User: My target is an ArsR-type helix-turn-helix domain protein from Micromonosporaceae.

Target sequence: MAGQTFLEADSVAAAALLGAIASPVRWRLLAFLADGATRCVCELQPVAAVPTGLLSYHLRVLREAGLVRATRRGTRVYYTIVADLPEQLHRALPAPGYACADPSVDEAVTR

Starting 64-residue minibinder: GPAILTEEEFAEYGKIFDETEDKSREEKEEAFRETYEKILEETGSEAAAEAFEENFEDWLLITQ

Computed backbone of the complex, before any changes:
């Protein structure tokens, strides 16, 4: 059944997305990048407030989750938010009432 | 999950980043190779060792 496979894929993607943002360091980095500006690592380091080894780890987690993009320009690396994060989060969470286009079918769905 | 090493595992193995930050590129690479082999031995995971290598390469770029 396509619905079973679809639900399993959605849960894997949702868990990966939520895991990528489930860090105070990564949250601060994403919030700083949320205006869509391209930032150099030098601007990100004070926001993350961790040693450069851990900074590279966190930036890689965000990049591999598809939330940021890295671009090398000359000797510097720059990061830009890529994801429409509010929309991705909205899709990843269970949506009360979406299955209730007909109120008689799934009216009792709660959070 | 894309994070093959957890943050805690990376903080432990990644101590070499702090310890070698002021060393030559060659010294950083020697410490990296030792840690790479340690990851292979302790975890049995080539994927974990390769993830560590990719983070080391990223770290080299951001610290130059």
């Amino acid at each position: 059944m396509a619905g079973q496979t679809f639900l399993e894929a959605d849960s894997v993607a949702a868990a990966a997305l939520l895991g990528a943002i489930a860090s105070p360091v990564r949250w601060r980095l994403l919030a700083f990048l949320a205006d869509g500006a391209t930032r150099c690592v030098c601007e990100l380091q004070p926001v993350a407030a961790v040693p450069t080894g851990l900074l590279s780890y966190h930036l890689r987690v965000l990049r591999e989750a598809g939330l940021v993009r890295a671009t090398r320009r000359g000797t510097r690396v720059y990061y830009t938010i890529v994801a429409d994060l509010p929309e991705q989060l909205h899709r990843a969470l269970p949506a009360p009432g979406y299955a209730c286009a007909d109120p008689s079918v799934d009216e009792a769905v709660t959070r | 999950g894309p994070a093959i090493l957890t943050e805690e595992e990376f903080a432990e193995y990644g101590k070499i980043f702090d310890e070698t930050e002021d060393k030559s590129r060659e010294e950083k690479e020697e410490a990296f190779r030792e840690t790479y082999e340690k990851i292979l031995e302790e975890t049995g995971s080539e994927a974990a060792a390769e993830a560590f290598e990719e983070n080391f390469e990223d770290w080299l770029l951001i610290t130059q």

Where do they meet?

Reply: The binder's first and third helices face a mostly helical stretch of the target, from Pro51 to Glu64, with strand residues Arg72 and Val77 nearby. All structures and binding outcomes here are computed, not measured. Each round is compared with the template, the best design so far.

User: I'm planning to change binder Phe10 to Trp. What happens to binding?

Reply: Predicted binding drops sharply. Phe10, in helix 1, rests against target Tyr57. Trp keeps that contact and reaches Leu54, but binder Glu7 stops nestling against Tyr57 and His58. The larger ring may crowd its neighbours.

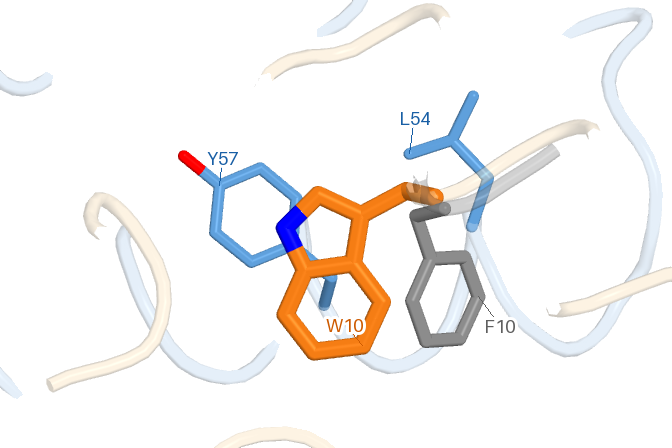
Binder Phe10 (gray) to Trp (orange) beside target Leu54 and Tyr57 (blue), with the old binder laid onto the new pose. In every panel, a dashed line is a polar contact in that particular model; the text goes by what most predictions agree on, which may be fewer bonds.

User: Rate binder Phe10 to Pro.

Reply: Very harmful, most likely. The model finds no reliable placement for the binder. Proline removes the ring that meets target Tyr57 and probably distorts helix 1.

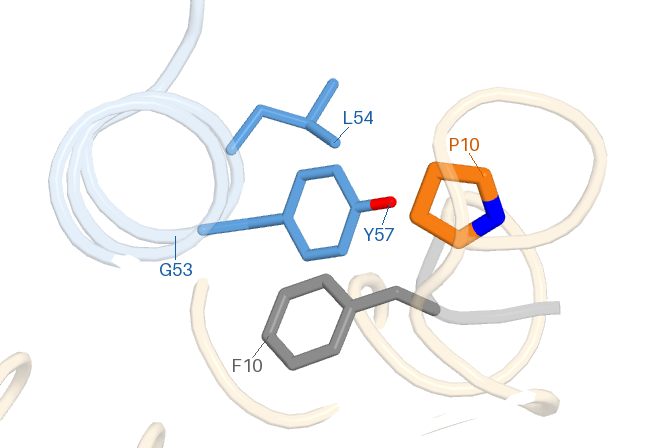
Phe10 to Pro, laid onto the earlier pose, near target Gly53, Leu54 and Tyr57.

User: Following Leu61 to Asn, how does the binder compare with the template?

Reply: It is predicted to bind worse. Leu61, in helix 3, only grazes target Arg72, Thr75 and Val77. Asn hydrogen-bonds to Arg72, but binder Ile62 loses contact with target Leu55. The new bond apparently cannot repay the loss of a nonpolar, helix-friendly residue.

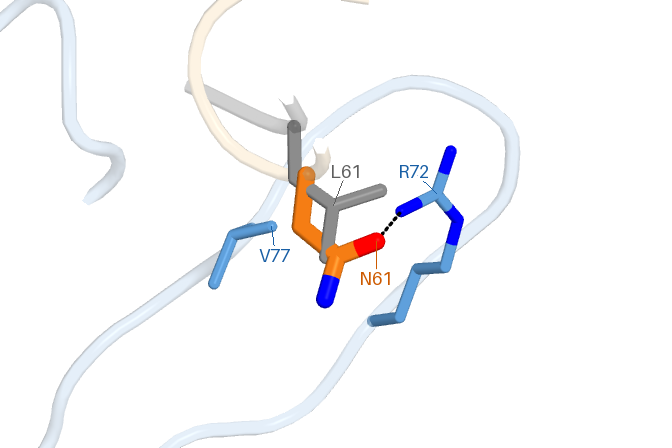
Leu61 to Asn, with target Arg72 and Val77.

User: Suppose binder Thr63 to Ile were introduced. What would happen?

Reply: Binding would likely improve, so Ile63 enters the template. Both side chains lie against target Thr52 at the end of helix 3, but Ile offers more hydrocarbon, which may suit that threonine's methyl group. Binder Phe10 also gains contact with target Gly53 and Leu54.

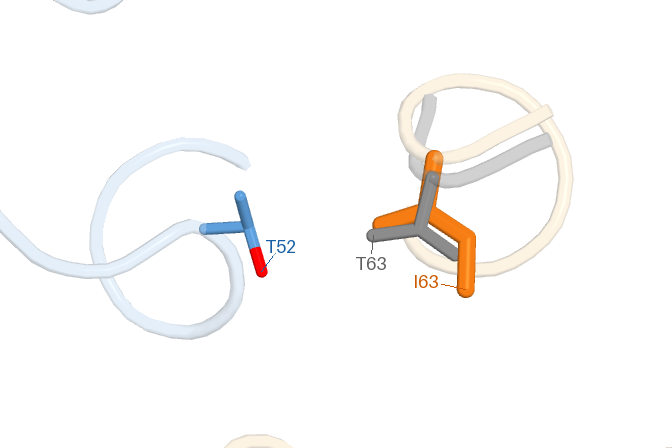
Thr63 to Ile, with target Thr52.

User: Does binder Phe10 to Tyr enhance binding?

Reply: No, it greatly reduces predicted binding. Phe touches target Gly53, Leu54 and Tyr57, whereas Tyr keeps only Tyr57. Binder Asn55 gains a hydrogen bond to Gly53's backbone, but binder Leu5 and Glu7 lose their backbone hydrogen bonds to Tyr57. Even an added hydroxyl seems to spoil the fit.

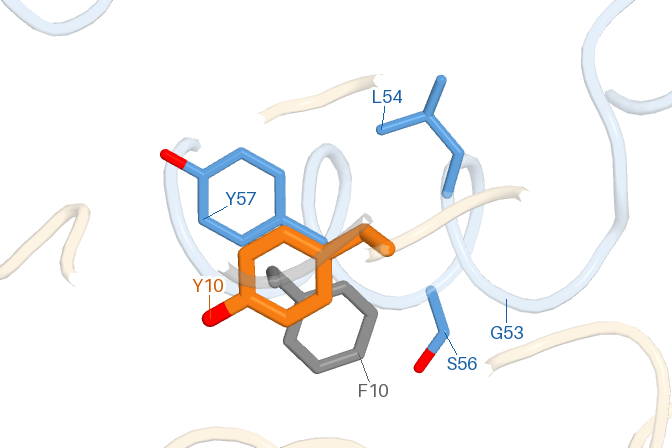
Phe10 to Tyr, with target Gly53, Leu54, Ser56 and Tyr57.

User: Next is binder Asn55 to Asp. What happens?

Reply: Computed binding falls steeply. Asn55, in helix 3, just brushes target Ser56, Tyr57 and Arg60. Asp forms a salt bridge with Arg60, but binder Asp58 loses its own, and binder Glu54 no longer lies against that arginine. The new charge may simply compete with existing partners.

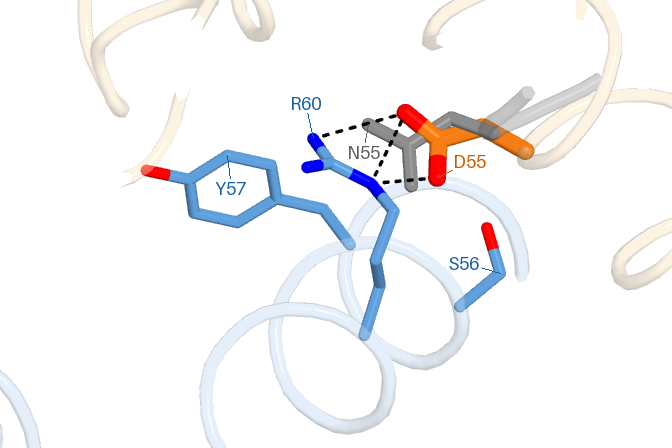
Asn55 to Asp, with target Ser56, Tyr57 and Arg60.

User: How would you rate binder Phe17 to Trp?

Reply: Strongly harmful, by prediction. Either ring covers target Gly53 from helix 1. With Trp, binder Ala11 gains contact with target Leu54, but Phe10 leaves Gly53 and Leu5 loses its backbone hydrogen bond to Tyr57. Glycine allows a close approach, which extra bulk may disturb.

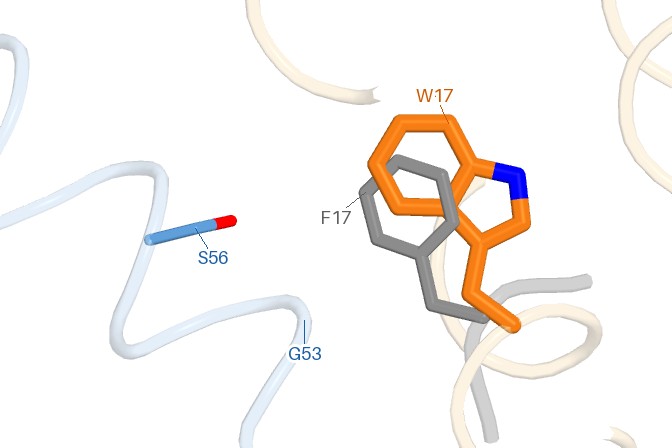
Phe17 to Trp, with target Gly53 and Ser56.

User: After Asp18 to Ala, how does the binder compare?

Reply: It is expected to bind comparably, and the template stays. Asp18, in helix 1, touches target Pro51, while Ala makes no lasting contact. That touch seems to contribute little.

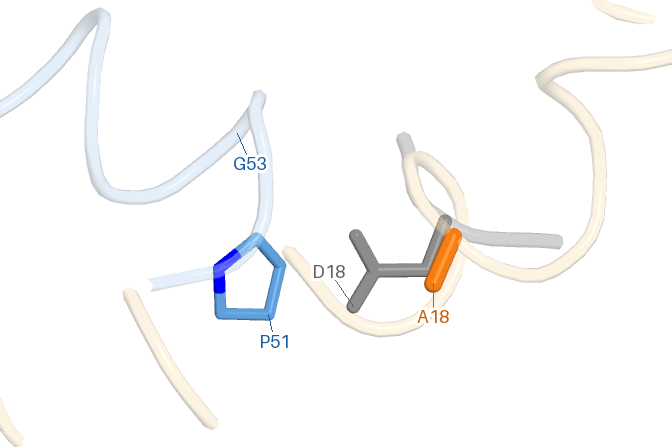
Asp18 to Ala, with target Pro51 and Gly53.

User: Suppose binder Phe10 to Trp were introduced now, with Ile63 present?

Reply: Binding would probably weaken greatly. Trp retains target Tyr57 but gives up Gly53 and Leu54, and binder Leu5 and Glu7 lose their backbone hydrogen bonds to Tyr57. Binder Pro2 newly reaches Tyr57 and Val61, and Trp59 reaches Gly53, suggesting a shift into a poorer fit.

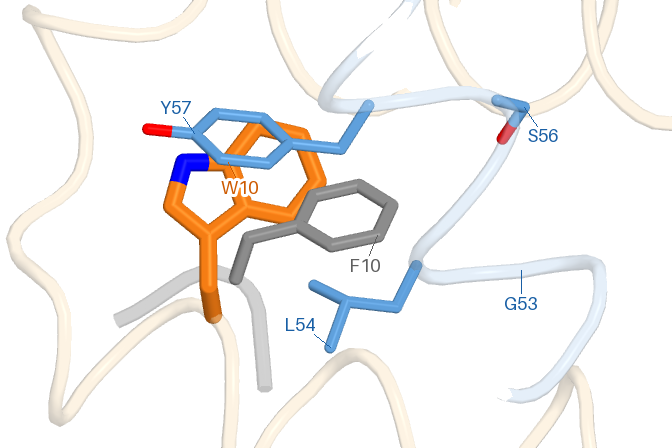
Phe10 to Trp, with target Gly53, Leu54, Ser56 and Tyr57.

User: Does binder Ala11 to Gly enhance binding?

Reply: No, predicted binding is essentially unaltered, so Ala stays. Both residues only skim target Leu54 from helix 1, leaving the methyl group little apparent role.

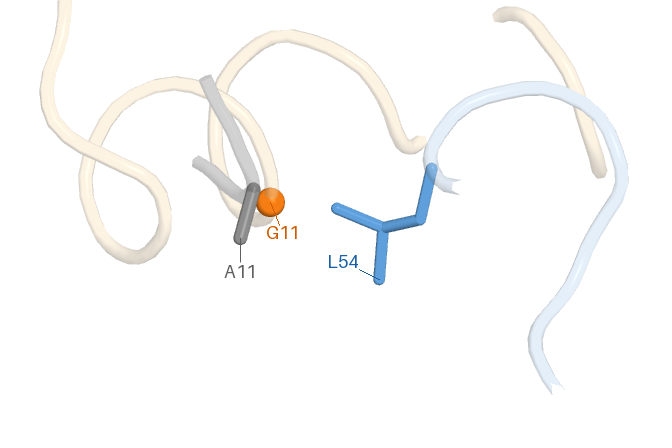
Ala11 to Gly, with target Leu54.

User: I'm planning binder Gln64 to Asn. What happens to binding?

Reply: It stays put in the prediction, and Gln remains. This terminal residue makes glancing contact with target Arg72 and Thr75. Asn hydrogen-bonds to Thr75's backbone, but such a bond at a chain end may be worth little more than one to water.

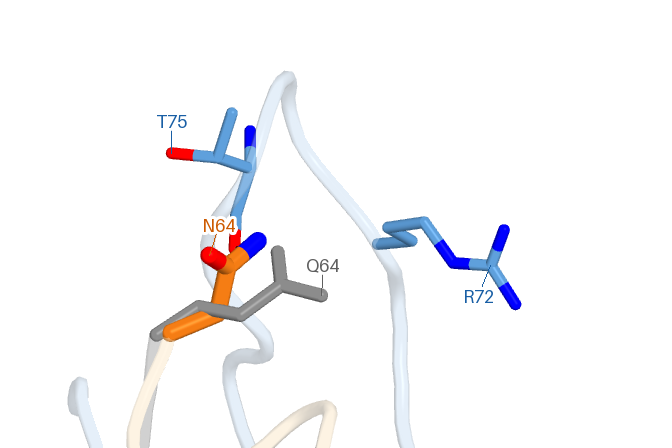
Gln64 to Asn, with target Arg72 and Thr75.

User: Rate binder Trp59 to Asn.

Reply: Severely harmful, most likely. From helix 3, Trp59 hydrogen-bonds to target Thr52 and leans on both Thr52 and Ser56. With Asn, no dependable bound arrangement emerges, presumably because a small amide cannot replace the broad ring.

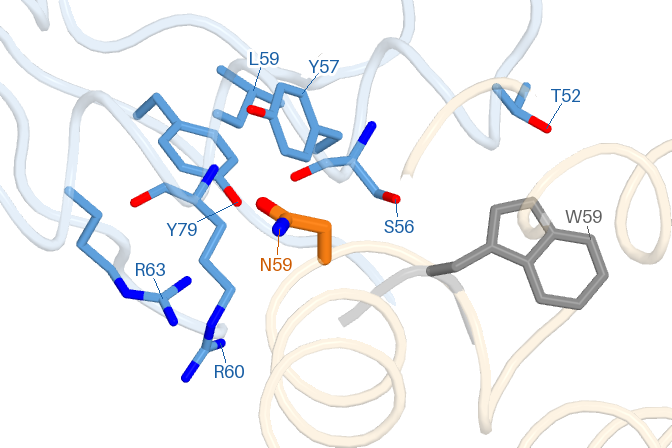
Trp59 to Asn, laid onto the earlier pose, with target residues including Thr52, Ser56 and Leu59.

User: And following Trp59 to Gln, how does the binder compare?

Reply: It is modelled to bind far worse, again without a trustworthy placement. Gln is longer than Asn and can donate a hydrogen bond, as Trp does, so the ring's coverage of target Thr52 and Ser56 is probably what is missing.

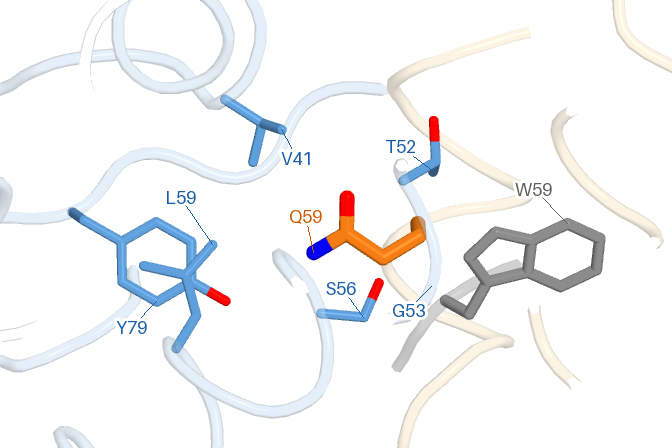
Trp59 to Gln, with target residues including Thr52, Gly53 and Ser56.

User: Suppose binder Asn55 to Lys were introduced?

Reply: Binding would probably become much weaker. Where Asn sits loosely by target Ser56, Tyr57 and Arg60, Lys leaves the model unable to place the binder reliably. Arg60 may repel it, though the Asp result suggests that either charge is unwelcome.

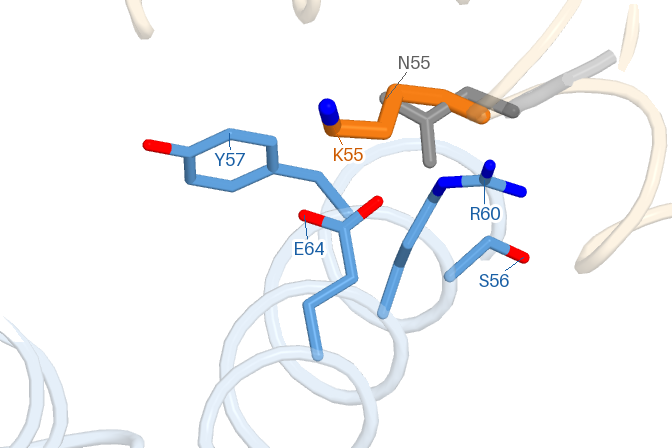
Asn55 to Lys, with target Ser56, Tyr57, Arg60 and Glu64.

User: Does binder Asn55 to Ile enhance binding?

Reply: Yes, it enhances predicted binding, and Ile55 joins the template. Ile fits against target Ser56, Tyr57 and Arg60, which Asn only grazes, and its backbone hydrogen-bonds to Ser56. Binder Ile4 gains contact with target Arg60 and Val61, and Glu7 forms a salt bridge with Arg26. Binder Glu7, Asp18 and Glu21 lose contacts with His58, Pro51 and Thr52, respectively. An uncharged, nonpolar side chain seems to suit the tyrosine ring and arginine's hydrocarbon stem.

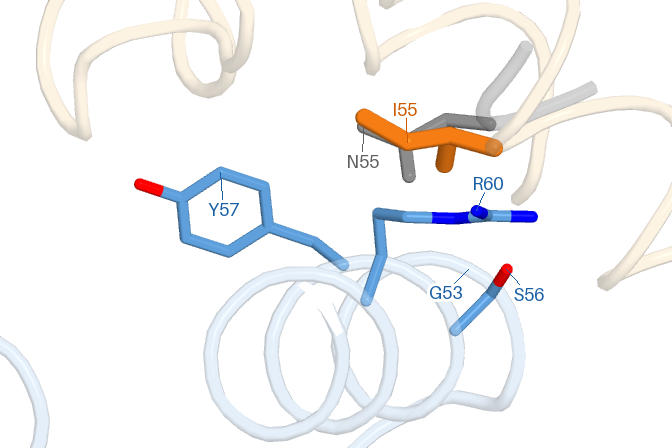
Asn55 to Ile, with target Gly53, Ser56, Tyr57 and Arg60.

User: I'm planning binder Glu7 to Val. What happens?

Reply: Predicted binding decreases, so Glu stays in helix 1. Val preserves the backbone hydrogen bond and side-chain contact with target Tyr57, but cannot form the salt bridge with Arg26. Binder Ile4 also comes away from Arg60 and Val61. The charge pair may help anchor this end.

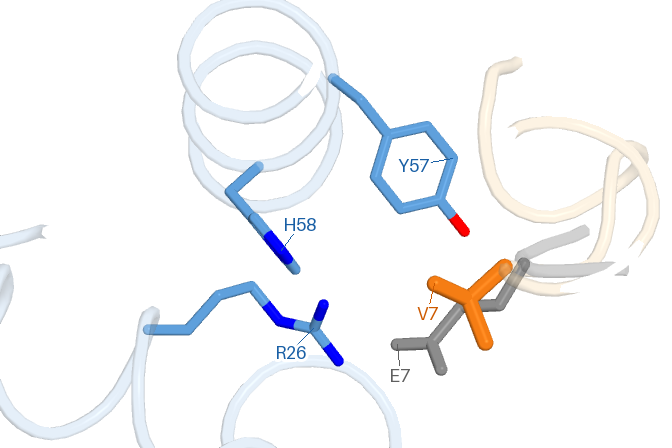
Glu7 to Val, with target Arg26, Tyr57 and His58.

User: Which design is best overall?

Reply: The one carrying Thr63 to Ile and Asn55 to Ile. It is predicted to bind far better than the start, with a confidently modelled interface.

Final sequence: GPAILTEEEFAEYGKIFDETEDKSREEKEEAFRETYEKILEETGSEAAAEAFEEIFEDWLLIIQ

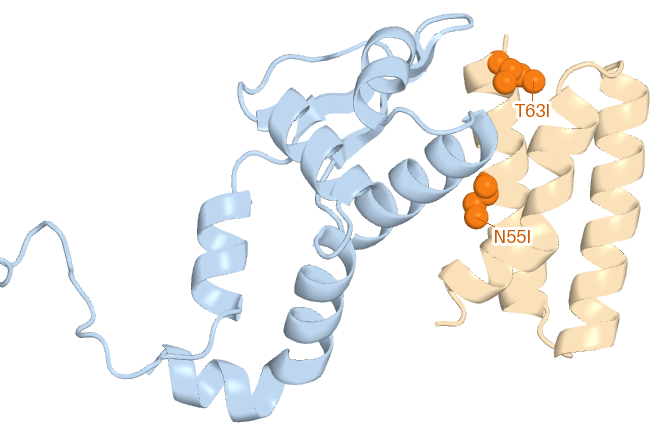
The final complex, with the target pale blue, the binder pale orange and side chains that differ from the start as orange spheres.

User: What does this target want from a binder?

Reply: The predictions favor close nonpolar coverage of the target helix, supported by acidic partners for its arginines. On the binder, that means Phe10 against target Gly53, Leu54 and Tyr57, Phe17 over Gly53, and Trp59 at Thr52. They favor Ile55 beside Ser56, Tyr57 and Arg60, Ile63 on Thr52, Leu61 near Arg72 and Val77, and Glu7 paired with Arg26. Binder Glu54 and Asp58 pair with Arg60, and Ile62 meets Val41 and Leu55, though none of these is tested directly. Binder positions 11, 18 and 64 tolerate the edits tried.

The predictions argue against enlarging either phenylalanine, putting proline at 10, replacing Trp59 with an amide, or placing either charge at 55. They also caution against gaining a hydrogen bond or salt bridge at the expense of neighbouring contacts.